Shaping a minibinder for a Kocuria DUF6318 protein

The target is a DUF6318 domain-containing protein from Kocuria: MPASLDGPAQNVPKPVMPALAREESREGAQAFLDYWSDAMWYAYQTGDTSYARDITSSACEACLAELDELDSVYDDGSWAIGARESLTIEQAELFEAGDGVYKPVVVYVREPGQLVSDAGVQLNAPGEPGDKSVLYMDFAEQGWIYITLAPIAGGKG

The starting design is a 65-residue minibinder: MSLLERIKDLGLFTGYAQNEPYYEALIEEAEDPEELKAMSDEELYRYVRKANEEAYAEYVAAKYR

Every structure and outcome here is computed, and none has been tested in the laboratory.

The site mixes nonpolar and acidic surfaces. The binder's first helix lies against target Y44, E66, E69, L70, L115 and L123, and the loop after it reaches target E66, S133 and L149. Its fourth helix runs past target P126, E128, D131, P151 and Y136. Each candidate is made from the current lead, initially the starting design, and compared with it.

What happens with E53K and Y59I, both in the fourth helix? The candidate is predicted to bind better and becomes the current lead. K53 keeps the contact with target P151 and adds a salt bridge to target D131, while I59 gives up a hydrogen bond to the backbone of target A59. A positive charge plausibly suits this acidic neighborhood, though the two changes cannot be judged separately.

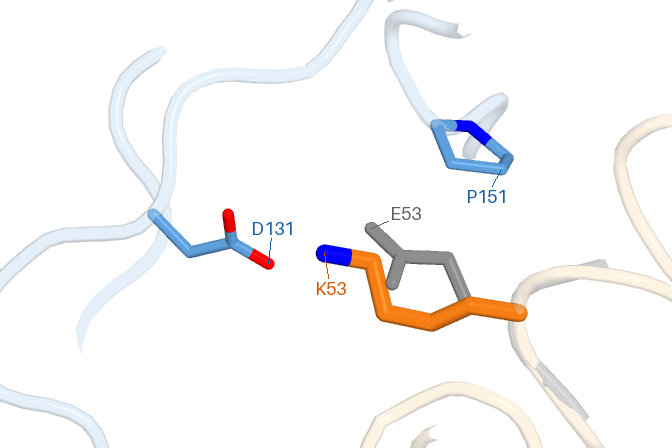
E53K beside target D131 and P151, with the old side chain gray, the new one orange and target residues blue. These views use one predicted model apiece and draw its polar contacts as dashes; the description keeps to bonds found in a majority of the models.

How do N19K in the loop and Y56I in the fourth helix fare? This pair is predicted to bind better, and both changes carry forward. Binder position 19 only grazes target A65 either way. The smaller I56 leaves target A62 but stays on P151, while binder Y16 and A17 gain contact with target A150 and A65, respectively. The loop may be settling closer.

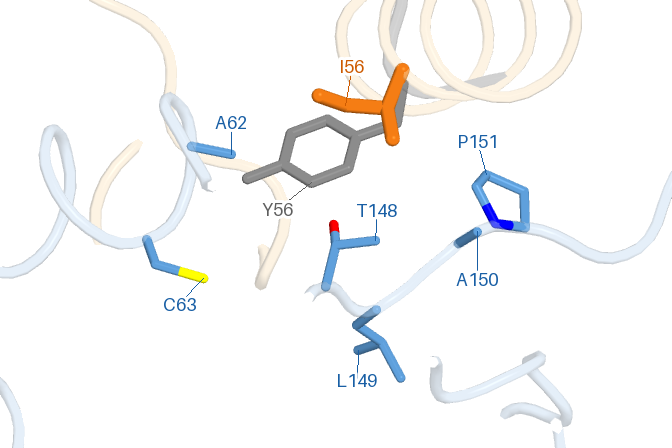
Y56I near target A62, A150 and P151.

What about M1F at the chain's start, with L10Y in the first helix? The candidate is predicted to bind worse. Binder position 1 shifts from target L123 to Q122, and Y10 stays on L123. Binder D41 loses its hold on target L123 and the N124 backbone, so the added rings may crowd this corner.

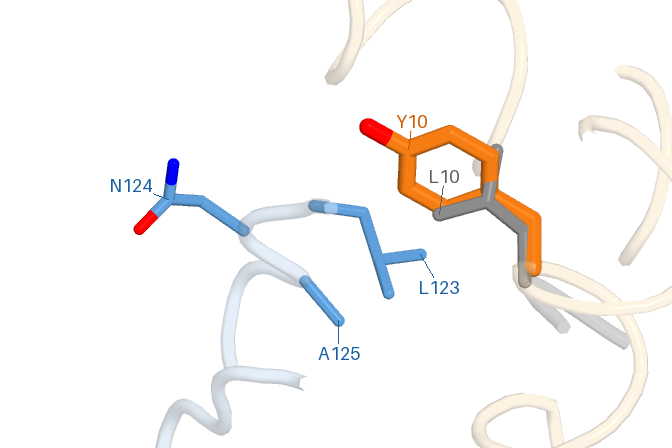
L10Y beside target L123, N124 and A125.

What follows from Y16I in the loop and D41L in the fourth helix? The result is predicted to bind far worse. Y16 hydrogen-bonds to target S133 and rests on L149, A150 and P151, whereas I16 hardly reaches the target. L41 touches target N124 but loses the hydrogen bond to its backbone. Either loss could matter.

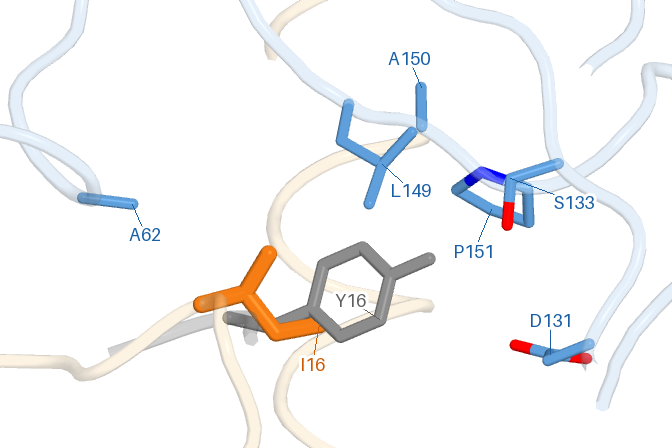
Y16I near target S133, L149, A150 and P151.

Does L12M, in the first helix, make a difference? It is predicted to bind better and joins the current lead. M12 keeps the backbone hydrogen bond to target Y44 and the packing against Y44, E69 and L70, but trades target E66 for V73. Binder K8 also gains a salt bridge to target E69. The longer, flexible methionine seems to fit this nonpolar patch more fully.

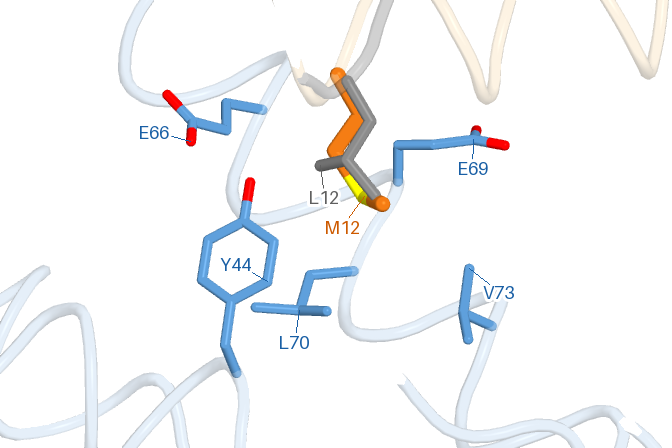
L12M among target Y44, E66, E69, L70 and V73.

How does the loop respond to A17Y? This candidate is predicted to bind far worse. Y17 keeps alanine's contacts with target A65 and E66 and adds E69, and nearby binder residues gain hydrogen bonds. Those gains do not explain the outcome, though a large ring might strain the loop's placement.

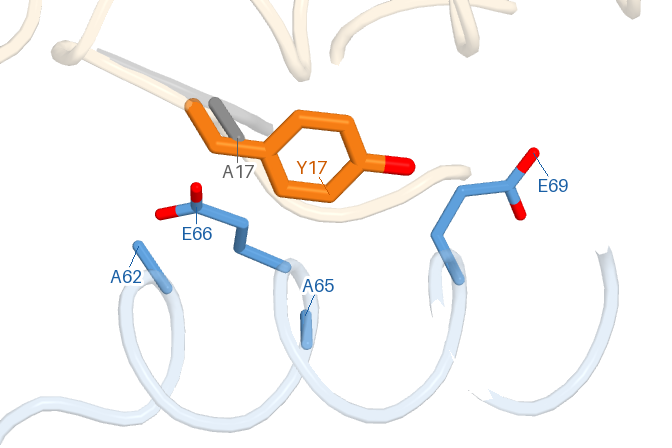
A17Y against target A65, E66 and E69.

What if K8R and M12L come together in the first helix? The design is predicted to bind worse. R8 preserves the salt bridge to target E69, while L12 falls back from target V73 to E66. Undoing the earlier methionine change is the likely cause.

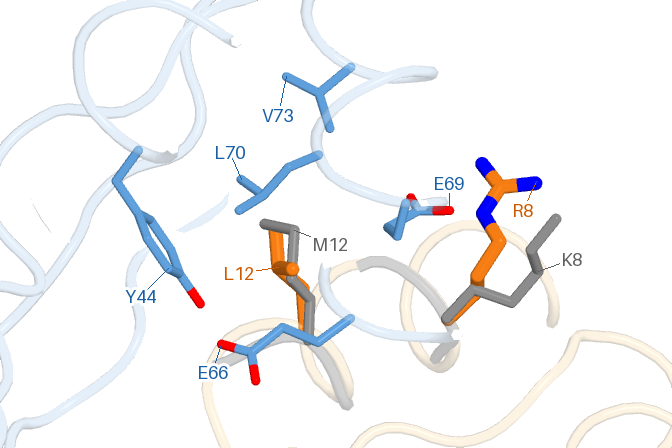
M12L and K8R near target Y44, E66, E69 and V73.

Where do M1L and K53V lead? Together they are predicted to bind worse. Binder position 1 moves from target L123 to Q122. V53 still touches target P151 but cannot form the salt bridge to D131. That fits a useful role for lysine, although M1L may contribute.

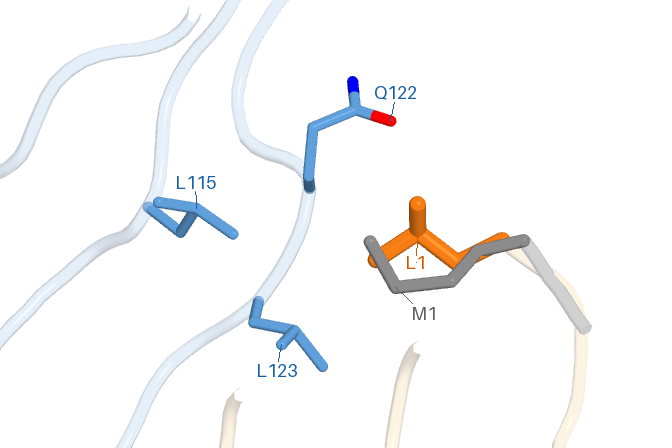
M1L beside target L115, Q122 and L123.

What do E42R and R49N do in the fourth helix? The candidate is predicted to bind about as well, and the current lead stays. Binder position 42 has only a faint contact with target P126 to lose. N49, however, drops salt bridges to target E128 and D131, and binder Y45 lets go of E128, all at no evident cost.

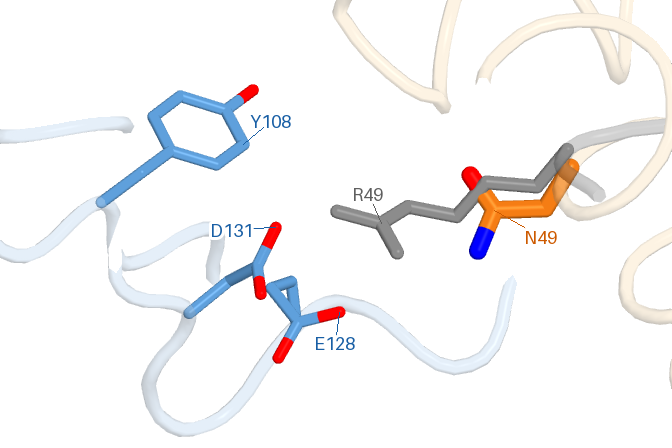
R49N near target Y108, E128 and D131.

And R49N alone? It too is predicted to bind about the same and is not kept. The same salt bridges and binder Y45 contacts disappear, so E42R is apparently not masking a penalty. Perhaps water serves these charged groups nearly as well as pairing does.

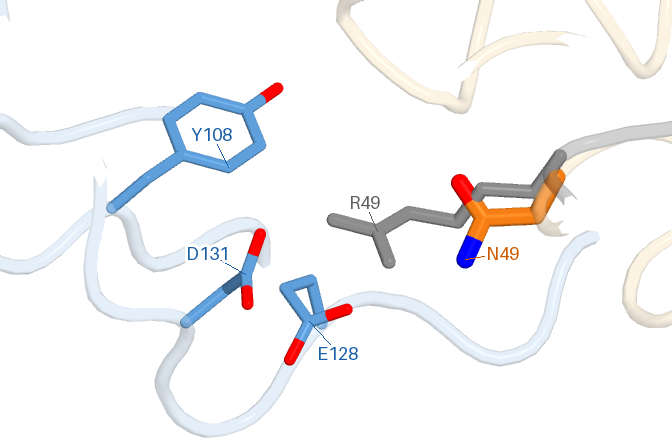
R49N as a single change, with target Y108, E128 and D131.

What does K8R do by itself? Predicted binding is essentially level, and the current lead keeps lysine. Either positive side chain pairs with target E69, which supports M12L as the cause of the earlier pair's decline.

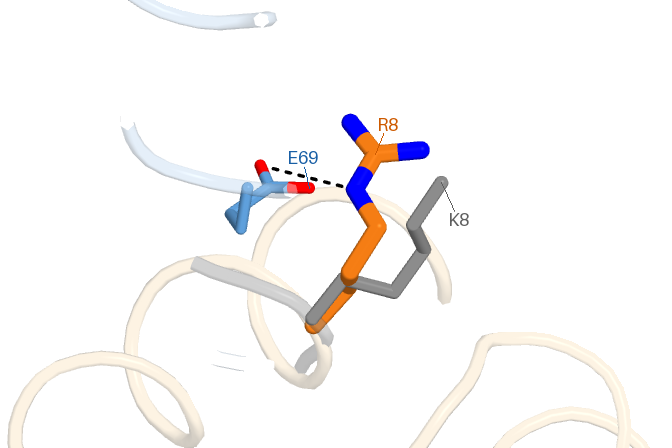
K8R next to target E69.

Suppose K8R comes with L10A? The candidate is predicted to bind about equally well and is set aside. R8 holds the salt bridge to target E69. Where L10 lies against target L123 and A125, A10 merely brushes L123. Binder M1 and D9 also leave that residue, but new contacts, including binder F13 with target L115, may compensate.

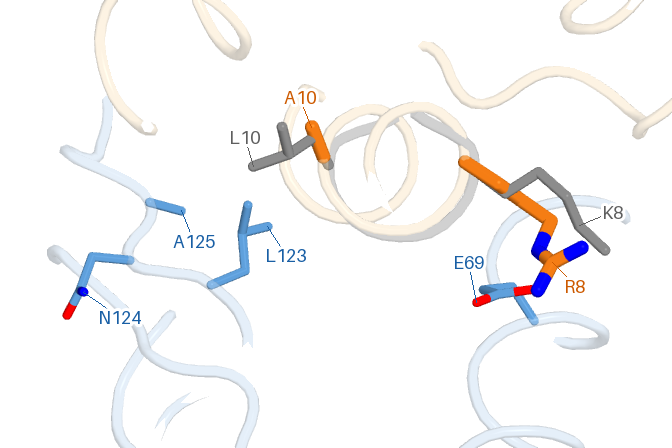
K8R and L10A with target E69, L123 and A125.

What comes of reversing a charge with R49D? The design is predicted to bind much as before, leaving the current lead in place. Salt bridges to target E128 and D131 give way to a negative charge near E128. Tolerance of both asparagine and aspartate suggests that this binder position contributes little.

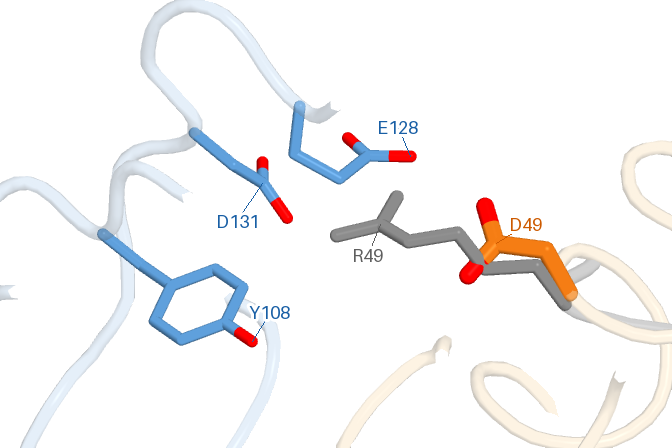
R49D near target Y108, E128 and D131.

How about M1I with M12E? This candidate is predicted to bind far worse. Binder position 1 shifts from target L123 to Q122. E12 keeps its backbone hydrogen bond but loses packing against target Y44 and V73, and it places a negative charge beside target E69, whose salt bridge to binder K8 breaks. Repulsion and lost nonpolar contact are plausible causes, though M12E is not tested alone.

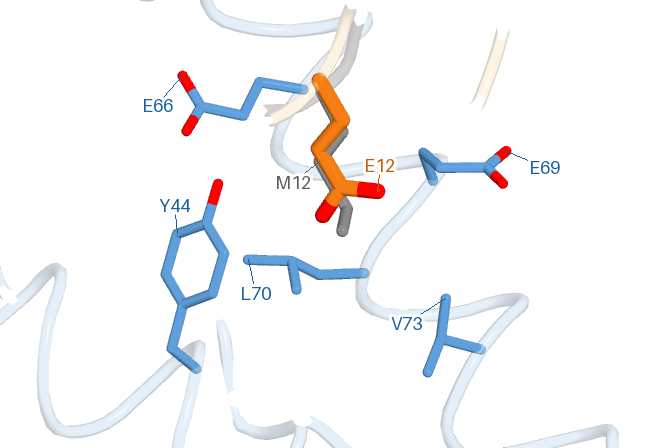
M12E among target Y44, E69, L70 and V73.

What is the effect of M12L with A17G? The pair is predicted to bind far worse. L12 loses target V73 and E69 while picking up E66. G17 loses target A65 and only skims A62 and E66. Glycine removes a methyl group and may loosen the loop, adding to the expected cost of leucine.

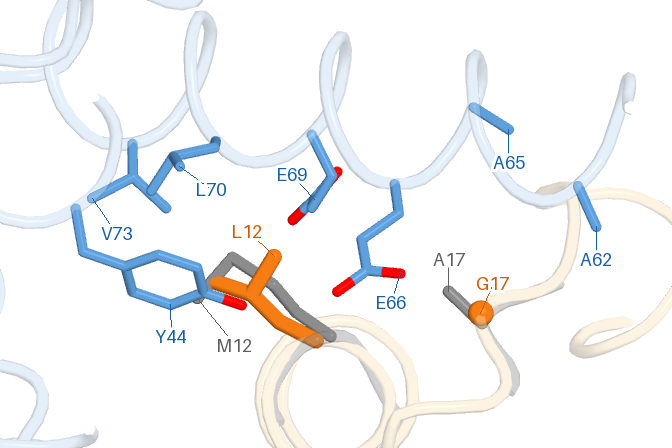
M12L and A17G near target Y44, A65, E66 and V73.

How does the first helix take R6M and L10F? The candidate is predicted to bind far worse. In the current lead, R6 touches target L123 and L10 touches target L123 and A125. The variant cannot be placed reliably on the target, so its contacts offer no explanation.

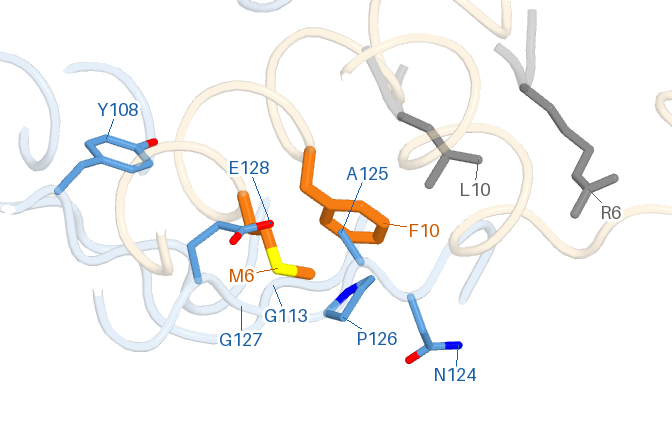
R6M and L10F laid onto the earlier design's pose, near target N124, A125 and P126.

Does V60I, in the fourth helix, matter? It is predicted to bind about the same, so valine stays. Both side chains rest on target Y136 and A150. The extra carbon finds no new partner, and binder I56 slips off target P151.

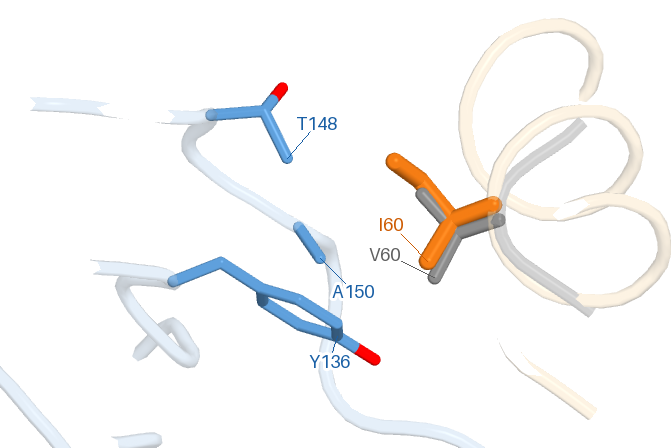
V60I against target Y136, T148 and A150.

What about M12Q with the fourth-helix change R46M? The design is predicted to bind far worse. Q12 loses target L70 and V73, and its backbone hydrogen bond moves from target Y44 to R110. M46 gives up only glancing contacts with target P126 and E128. A polar amide on the nonpolar patch is the likelier cause, but the pairing leaves that unproven.

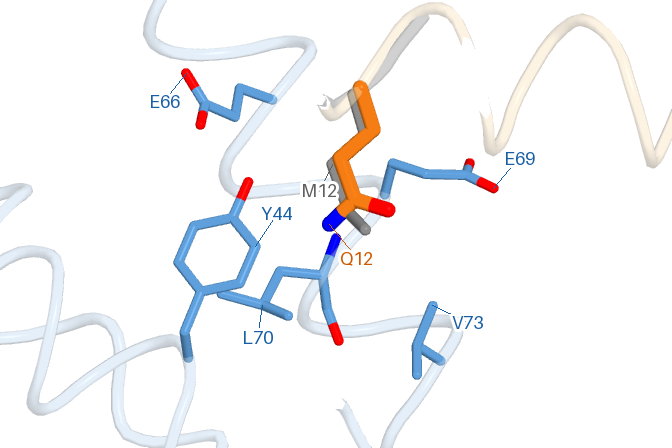
M12Q among target Y44, E69, L70 and V73.

What does A17L do to the loop? It is predicted to bind far worse. L17 leaves target A65 and lies against target A62, C63 and E66. New polar contacts appear elsewhere, including a salt bridge from binder K19 to target E61, yet they do not rescue it. As with tyrosine, bulk here may displace the loop.

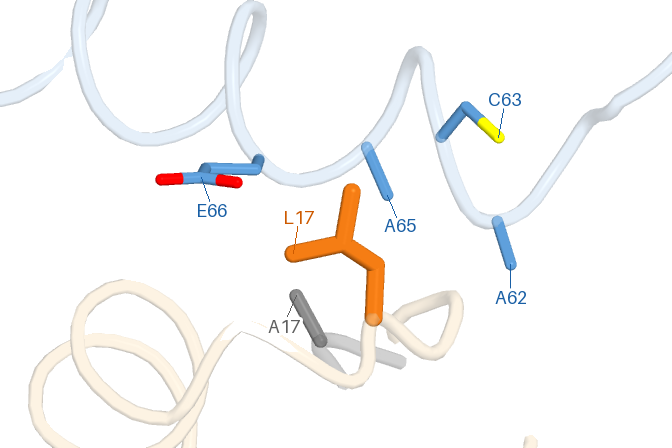
A17L against target A62, C63, A65 and E66.

The best design overall carries L12M, N19K, E53K, Y56I and Y59I. It is predicted to bind far better than the start, with a confidently modelled interface: MSLLERIKDLGMFTGYAQKEPYYEALIEEAEDPEELKAMSDEELYRYVRKANKEAIAEIVAAKYR

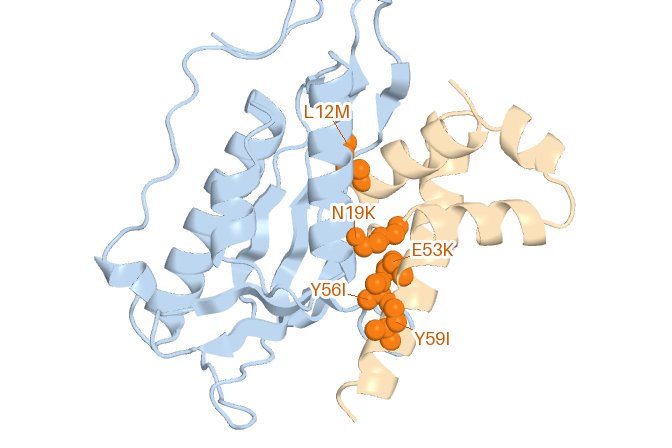
The final complex, with the target pale blue, the binder pale orange and side chains that differ from the start as orange spheres.

The predictions favor methionine at binder position 12, reaching target Y44, L70 and V73, and alanine at 17, fitting closely against target A65 and E66. Beside them, binder F13, which is never varied, and Y16 supply aromatic packing. Paired changes suggest keeping the hydrogen bonds of binder Y16 and D41, a positive residue at 53 facing target D131, and isoleucine at 56 on target P151. Lysine or arginine serves at binder position 8 opposite target E69, valine or isoleucine serves at 60, and position 49 is permissive despite its salt bridges.

The predictions disfavor bulk at binder position 17. With less certainty, because the changes come in pairs, they also disfavor glycine at 17, acidic or polar residues at 12, and aromatic rings at 10. Against this target, a close fit around binder positions 12 to 17 appears to count for more than added contacts.